# Nanobody mutations at the interface with a Sphingobacterium receiver domain protein

The target was a cyclic-phosphate processing Receiver domain-containing protein from Sphingobacterium. Its site was a largely helical surface of aromatic, aliphatic and polar side chains, bordered by loops. All structures and binding effects described here were computed, and none was measured.

Target sequence: MEHNNKGIFLDDIRVPSDLSYYIPKEEITPYLLTNWIIIRNYPDFVAYISKNGIPSIISFDHDLGVNVDSTEAESGYDAVKYIVDFILEQKHPVLPQVLCHSQNPVGKTNILSYWNNFIKTLDKG

Starting nanobody (VHH, 119 residues): QVQLVESGGGLVQAGGSLRLSCGASGTISDIFEMGWYRQASGKQRELVASILSDGSTIYADSVKGRFTISRDNAKNTVYLQMNSLKPEDTAVYYCKAHLIRRRRSYDYWGQGTQVTVSS

Computed backbone of the complex, before any changes:
Amino acid sequence: MEHNNKGIFLDDIRVPSDLSYYIPKEEITPYLLTNWIIIRNYPDFVAYISKNGIPSIISFDHDLGVNVDSTEAESGYDAVKYIVDFILEQKHPVLPQVLCHSQNPVGKTNILSYWNNFIKTLDKG
Amino acid sequence: QVQLVESGGGLVQAGGSLRLSCGASGTISDIFEMGWYRQASGKQRELVASILSDGSTIYADSVKGRFTISRDNAKNTVYLQMNSLKPEDTAVYYCKAHLIRRRRSYDYWGQGTQVTVSS
């Protein structure tokens, strides 16, 4: 069995303790109770998941900065799409709890809509 | 097994409008997402807008409020209404369909249509 209190916090700059300045008090509890693995970019996120599988909880930021060449890095939206594809390839998939701590309202909506739509496809089966 | 046919690209002045369409044919059950990506010269391909199987819509920050994606389910066609166009919107626009079929994910892409916005 995988580690059920481990989570991924995907954010290019912040750590979970920084969220007390941004997240409503009623939403902060999972961030206080989870043993977070902090991942700073999309390539490292993909590498972690490929090696270790899906943790019990993932919190996405949308904006993950820019590459060294000043091009835009893959976003949290790309990361949630990767998770969906990874789950589909598993014989016995385990679904993470998905959170989004992004302050980008368009990015947050995109991530959560993609995930929630995927969950609906599993229910209708 | 899915074919995507795009239309509506072209040259337009800044502030103008274009409407792109993309029709899907073939084995089109189980479409999870259908929409548009774009690639400007020297840049990576990026999301523009998509519509998901439950009808919810996805937009890039840069186009929200100016572009509107819609779907005609009877024709399996999505439309991208592009208003208030800027030179920065100049790119090749690609239609994409993403299918989820019994634990498998399939992506299909159109050939792309050029949109050029002149100043």

Numbering is sequential along each chain and follows no antibody scheme. Each trial was built from and compared with the reference, the best design up to that point.

## CDR1 and CDR2 against the target helices

In trial 1, Leu52Tyr gave a large decline in predicted affinity. Leu52 in CDR2 had rested against target Ser113, Tyr114 and Asn117, whereas the variant could not be placed reliably. The phenol ring was probably too bulky for this space.

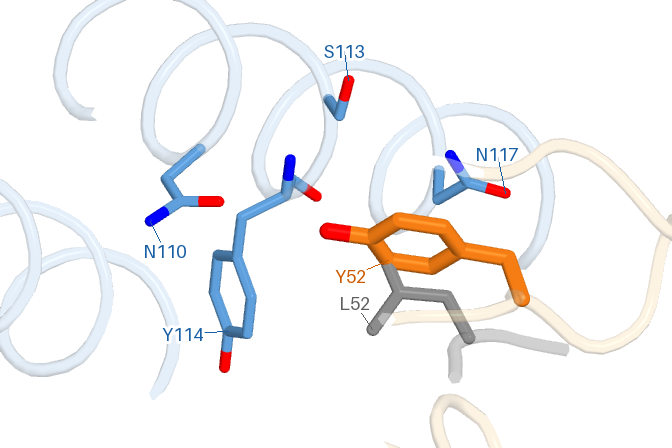
Leu52Tyr beside target Asn110, Ser113, Tyr114 and Asn117, with the old side chain gray, the new one orange and target residues blue. These views use one predicted model apiece and draw its polar contacts as dashes; only those that persist from model to model count as bonds in the text.

The Phe32Leu variant of trial 2 was predicted to bind more weakly than the reference. Phe32 in CDR1 had covered target Tyr114, Asn117, Phe118 and Thr121, and leucine yielded no dependable binding mode. Although hydrophobic, leucine may have lacked the broad face needed against two aromatic rings.

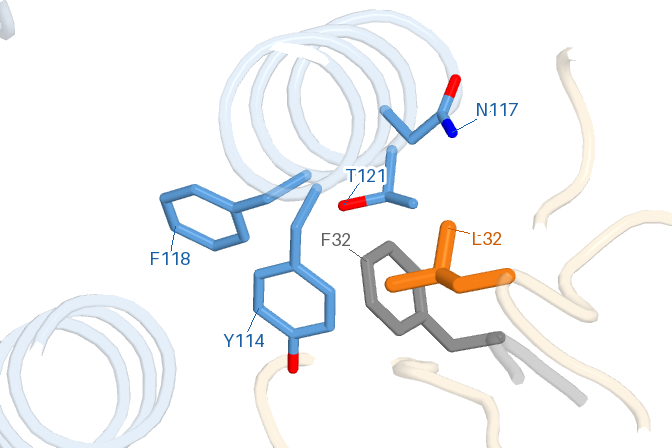
Phe32Leu with target Tyr114, Asn117, Phe118 and Thr121.

Ile58Val, in trial 3, left predicted binding about equal and was not retained. Both side chains at this CDR2 position touched target Tyr77 and Asn110, suggesting that the extra carbon of isoleucine contributed little.

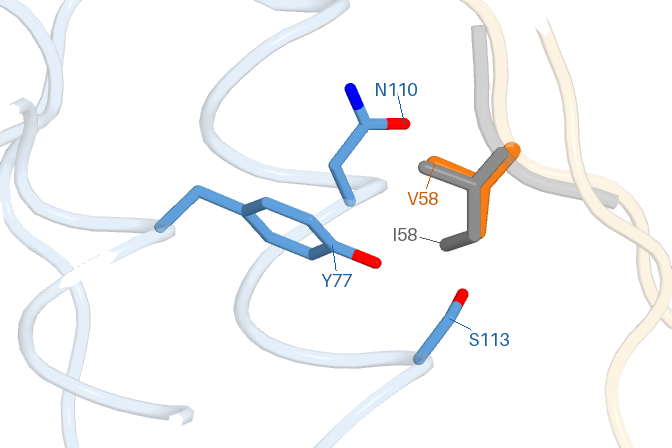
Ile58Val near target Tyr77, Asn110 and Ser113.

The computed effect of Phe32Gly in trial 4 was to weaken binding greatly. Glycine removed the ring that had met target Tyr114 and Phe118, and no convincing complex emerged. Lost packing and a more flexible CDR1 were both plausible causes.

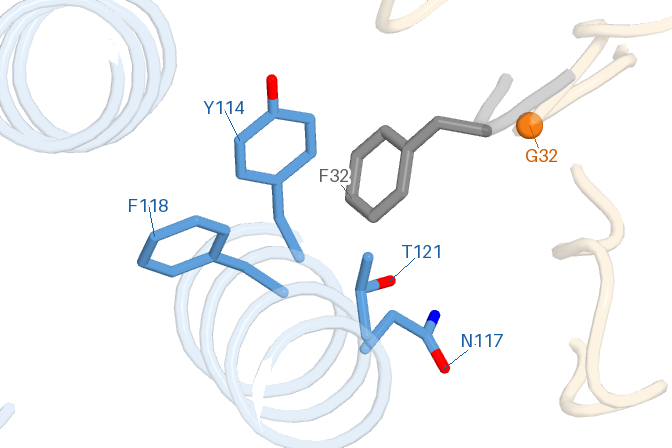
Phe32Gly with target Tyr114, Asn117, Phe118 and Thr121.

## Polar contacts and the CDR3 loop

With Asp54Gln installed in trial 5, the nanobody was predicted to be a superior binder and became the reference. Asp54 in CDR2 had hydrogen-bonded to target Asn117 and formed a salt bridge with Lys120. The longer, neutral glutamine gave up that bridge but lay along target Asn117, Lys120, Thr121 and Lys124, hydrogen-bonding to Lys124 and, through the backbone, to Asn117.

Elsewhere, binder Gln44 gained a hydrogen bond to the target Glu72 backbone, binder His98 gained one to target Asp85, and binder Asp61 no longer sat near the like-charged target Asp63. Together, these changes apparently outweighed the lost ion pair.

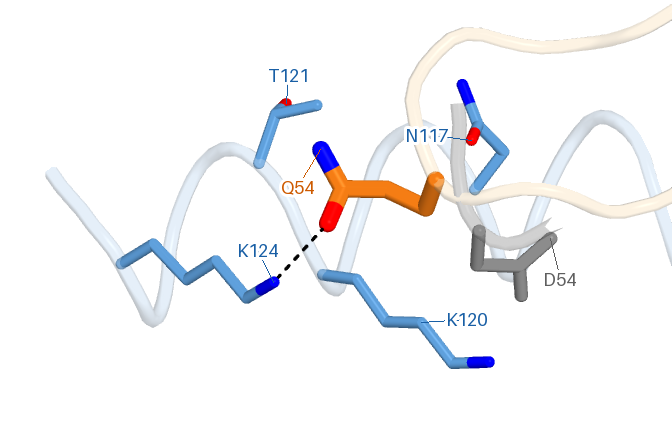
Asp54Gln beside target Asn117, Lys120, Thr121 and Lys124.

In trial 6, Ser105Arg brought a decline in predicted affinity. Ser105 in CDR3 had only grazed target Asp85 and Glu89, while arginine packed against Asp85 and formed a salt bridge with it. Binder His98 also gained a hydrogen bond to target Tyr114. However, binder Gln44 lost its bond to target Glu72 and binder Gln54 its packing against target Lys124, suggesting that arginine was accommodated at a cost elsewhere.

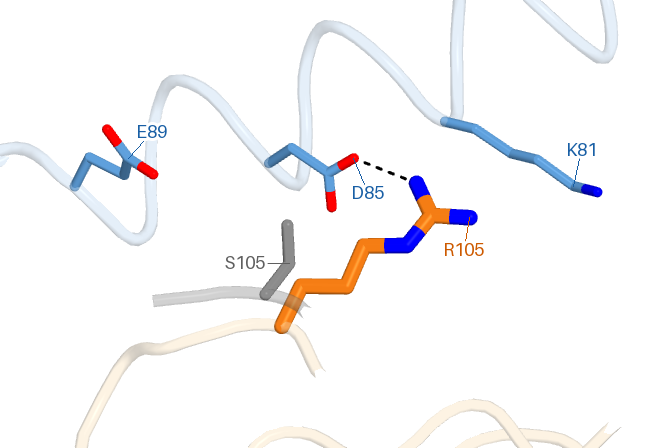
Ser105Arg near target Lys81, Asp85 and Glu89.

The Glu33Asp/Leu99Ile variant of trial 7 was modelled as the stronger binder, and both mutations were carried forward. Shortening the CDR1 acid moved its hydrogen bond from target Tyr77 to Tyr114, while CDR3 position 99 made no persistent contact with either side chain. Binder Phe32 gained packing against target Val84 and Leu88, and binder Ser53 added a backbone hydrogen bond to target Asn117. CDR1 may have seated more snugly, but neither mutation was tested alone.

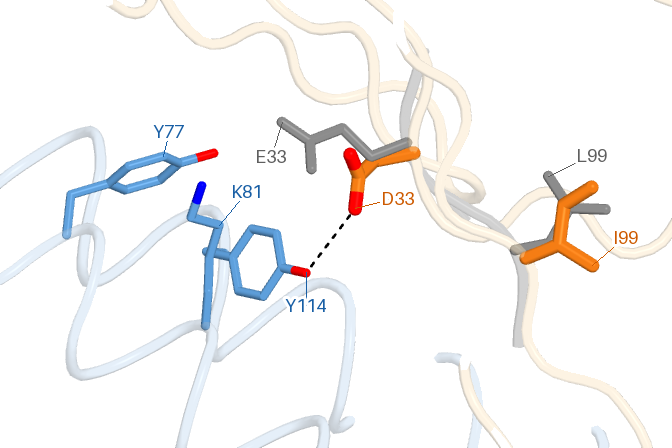
Glu33Asp/Leu99Ile with target Tyr77, Lys81 and Tyr114.

Arg101Tyr, in trial 8, left the nanobody a stronger predicted binder and joined the reference. It replaced a positive charge in CDR3 with a neutral aromatic ring. Neither residue touched the target consistently, so the contacts did not explain the gain.

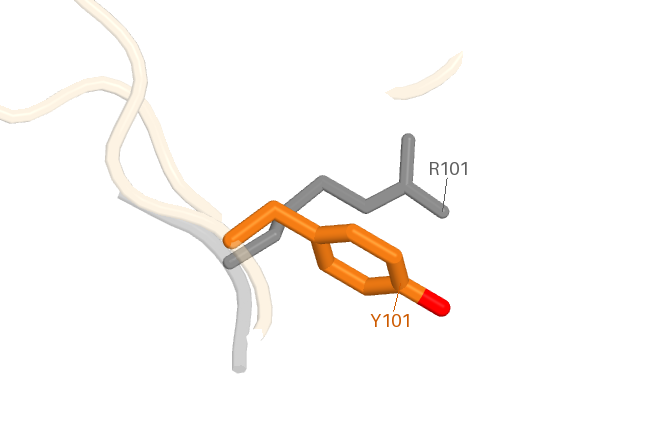
Arg101Tyr, with no target residue near enough to be drawn.

## The surface around target Asn117

The computed effect of Gln54Glu in trial 9 was to weaken binding sharply. Gln54 had lain along target Asn117, Lys120, Thr121 and Lys124, but glutamate gave no reliable complex despite the nearby lysines. Because the shorter aspartate had been tolerated, charge alone was an unlikely cause. A carboxylate at glutamine's reach may have been costly to shield from water.

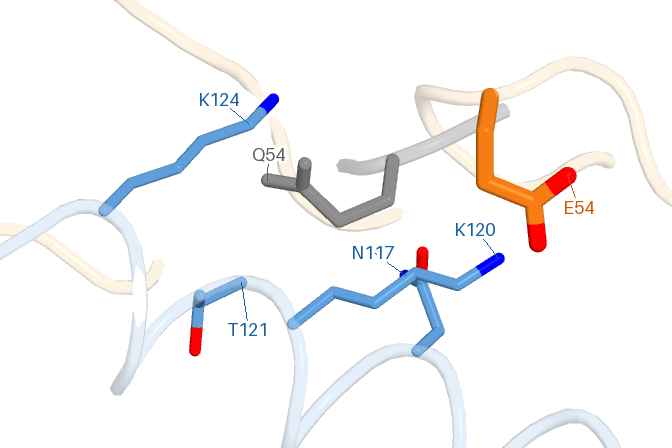
Gln54Glu beside target Asn117, Lys120, Thr121 and Lys124.

With Leu52Asn installed in trial 10, the nanobody was predicted to be a far inferior binder. Leucine had contacted target Tyr114 and Asn117, whereas the variant's position was uncertain. Asparagine is similar in size but polar, which pointed to a need for nonpolar packing.

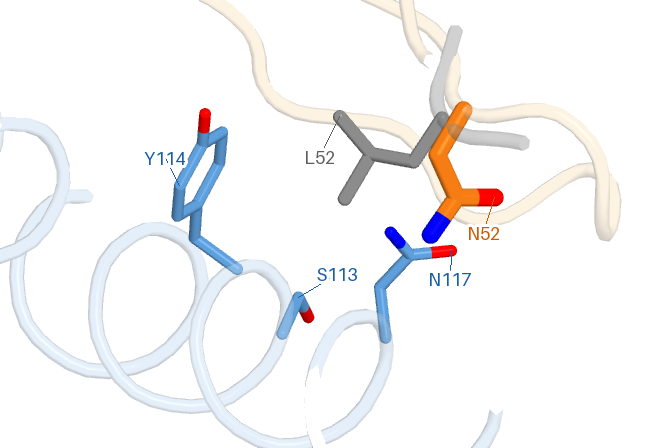
Leu52Asn, overlaid on the reference pose, with target Ser113, Tyr114 and Asn117.

In trial 11, Phe32Glu produced a steep decline in predicted affinity. Phe32 had occupied a patch formed by target Val84, Leu88, Tyr114 and Phe118, and the variant found no well-defined orientation. A charged group was presumably ill suited to these hydrophobic surroundings.

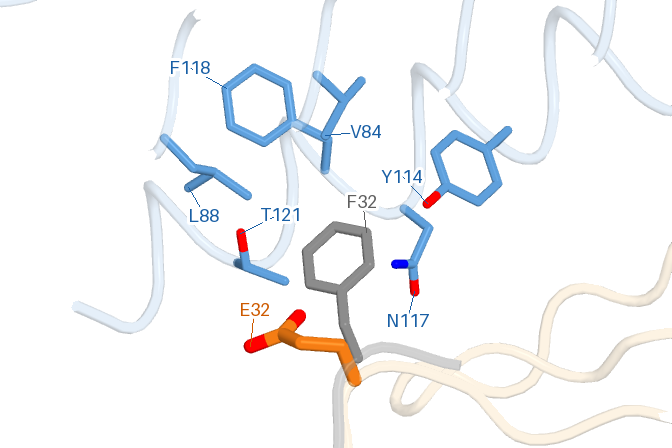
Phe32Glu, overlaid on the reference pose, with target Val84, Leu88, Tyr114 and Phe118.

The Leu52Gln/Arg103Lys variant of trial 12 was modelled as a much weaker binder. Leu52 had packed against target Tyr114 and Asn117, while Arg103 in CDR3 had touched target Glu89 and Lys91 and hydrogen-bonded to the Glu89 backbone. No trustworthy arrangement was found for the variant. A polar residue at position 52 was a likely liability, although the two mutations were not separated.

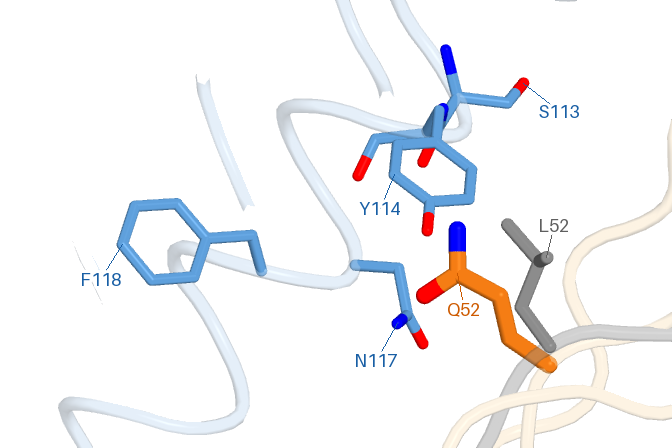
Leu52Gln, overlaid on the reference pose, with target Ser113, Tyr114, Asn117 and Phe118.

## CDR2 along target Asn110 to Asn117

Tyr59Leu, in trial 13, left the nanobody a far weaker predicted binder. This CDR2 position kept its backbone hydrogen bond to target Asn110, but binder Ser105 lost its hydrogen bonds to target Glu89. The local contacts offered no explanation, though tyrosine may have supported the nanobody's own conformation.

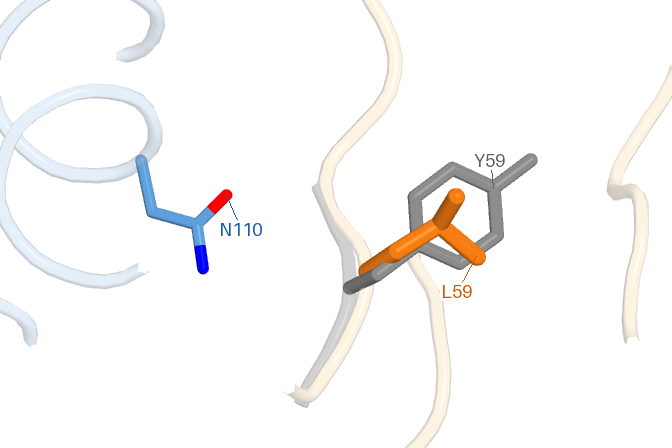
Tyr59Leu beside target Asn110.

The computed effect of Tyr59Phe/Arg104Pro in trial 14 was to weaken binding greatly. The backbone bond to target Asn110 again persisted, and Pro104 in CDR3 packed against target Glu89, which arginine had only brushed. Binder Ser105 gained a hydrogen bond to target Asp85, but packing was lost between binder Phe32 and target Leu88, and between binder Arg103 and target Glu89 and Lys91. The missing hydroxyl, a loop constrained by proline, or both could have been responsible.

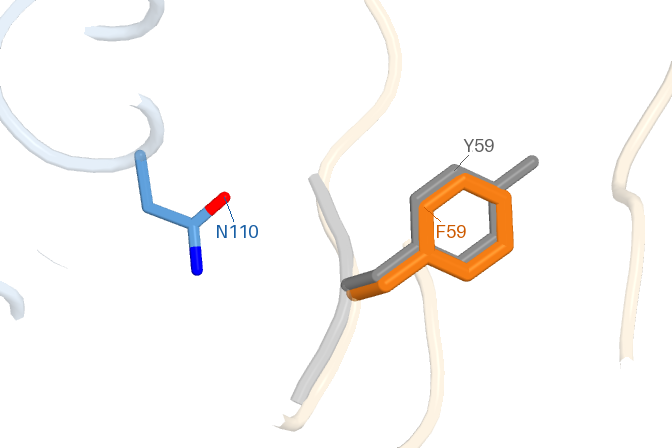
Tyr59Phe beside target Asn110.

With Leu52Val installed in trial 15, the nanobody was predicted to be a far inferior binder. Valine still touched target Asn117 but no longer reached Tyr114. Although binder His98 gained a hydrogen bond to that tyrosine, binder Ser53 lost its backbone bond to target Asn117, and binder Gln54 lost contact with target Thr121. The shorter, β-branched side chain apparently unsettled its CDR2 neighbours.

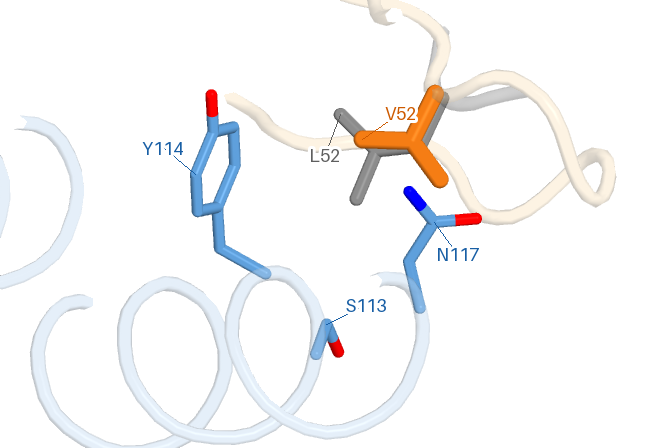
Leu52Val with target Ser113, Tyr114 and Asn117.

## The whole interface

The best design was that of trial 8, carrying Glu33Asp/Asp54Gln/Leu99Ile/Arg101Tyr. It was predicted to bind far better than the starting nanobody, and its interface was modelled with confidence.

Final sequence: QVQLVESGGGLVQAGGSLRLSCGASGTISDIFDMGWYRQASGKQRELVASILSQGSTIYADSVKGRFTISRDNAKNTVYLQMNSLKPEDTAVYYCKAHIIYRRRSYDYWGQGTQVTVSS

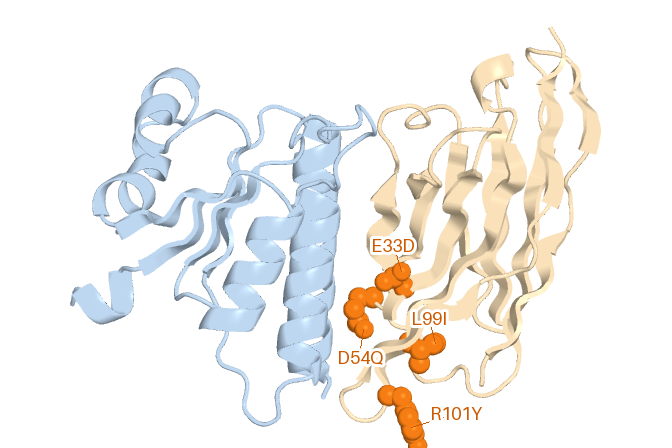
The final complex, with the target pale blue, the binder pale orange and side chains that differ from the start as orange spheres.

The predictions favored a hydrophobic core with an aromatic ring at binder position 32, against target Val84, Leu88, Tyr114 and Phe118, and leucine at position 52, against target Tyr114 and Asn117. Around it, they favored neutral glutamine at binder position 54 and tyrosine at 59 and 101. Asp33, bonded to target Tyr114, was supported only in combination with Ile99, while position 58 accepted isoleucine or valine.

They argued against small, aliphatic or acidic replacements at 32, bulkier, shorter or polar ones at 52, glutamate at 54, leucine at 59 and the Tyr59Phe/Arg104Pro pair. They also disfavored Asp54 and Arg105, whose salt bridges came with the absence of other contacts across the interface.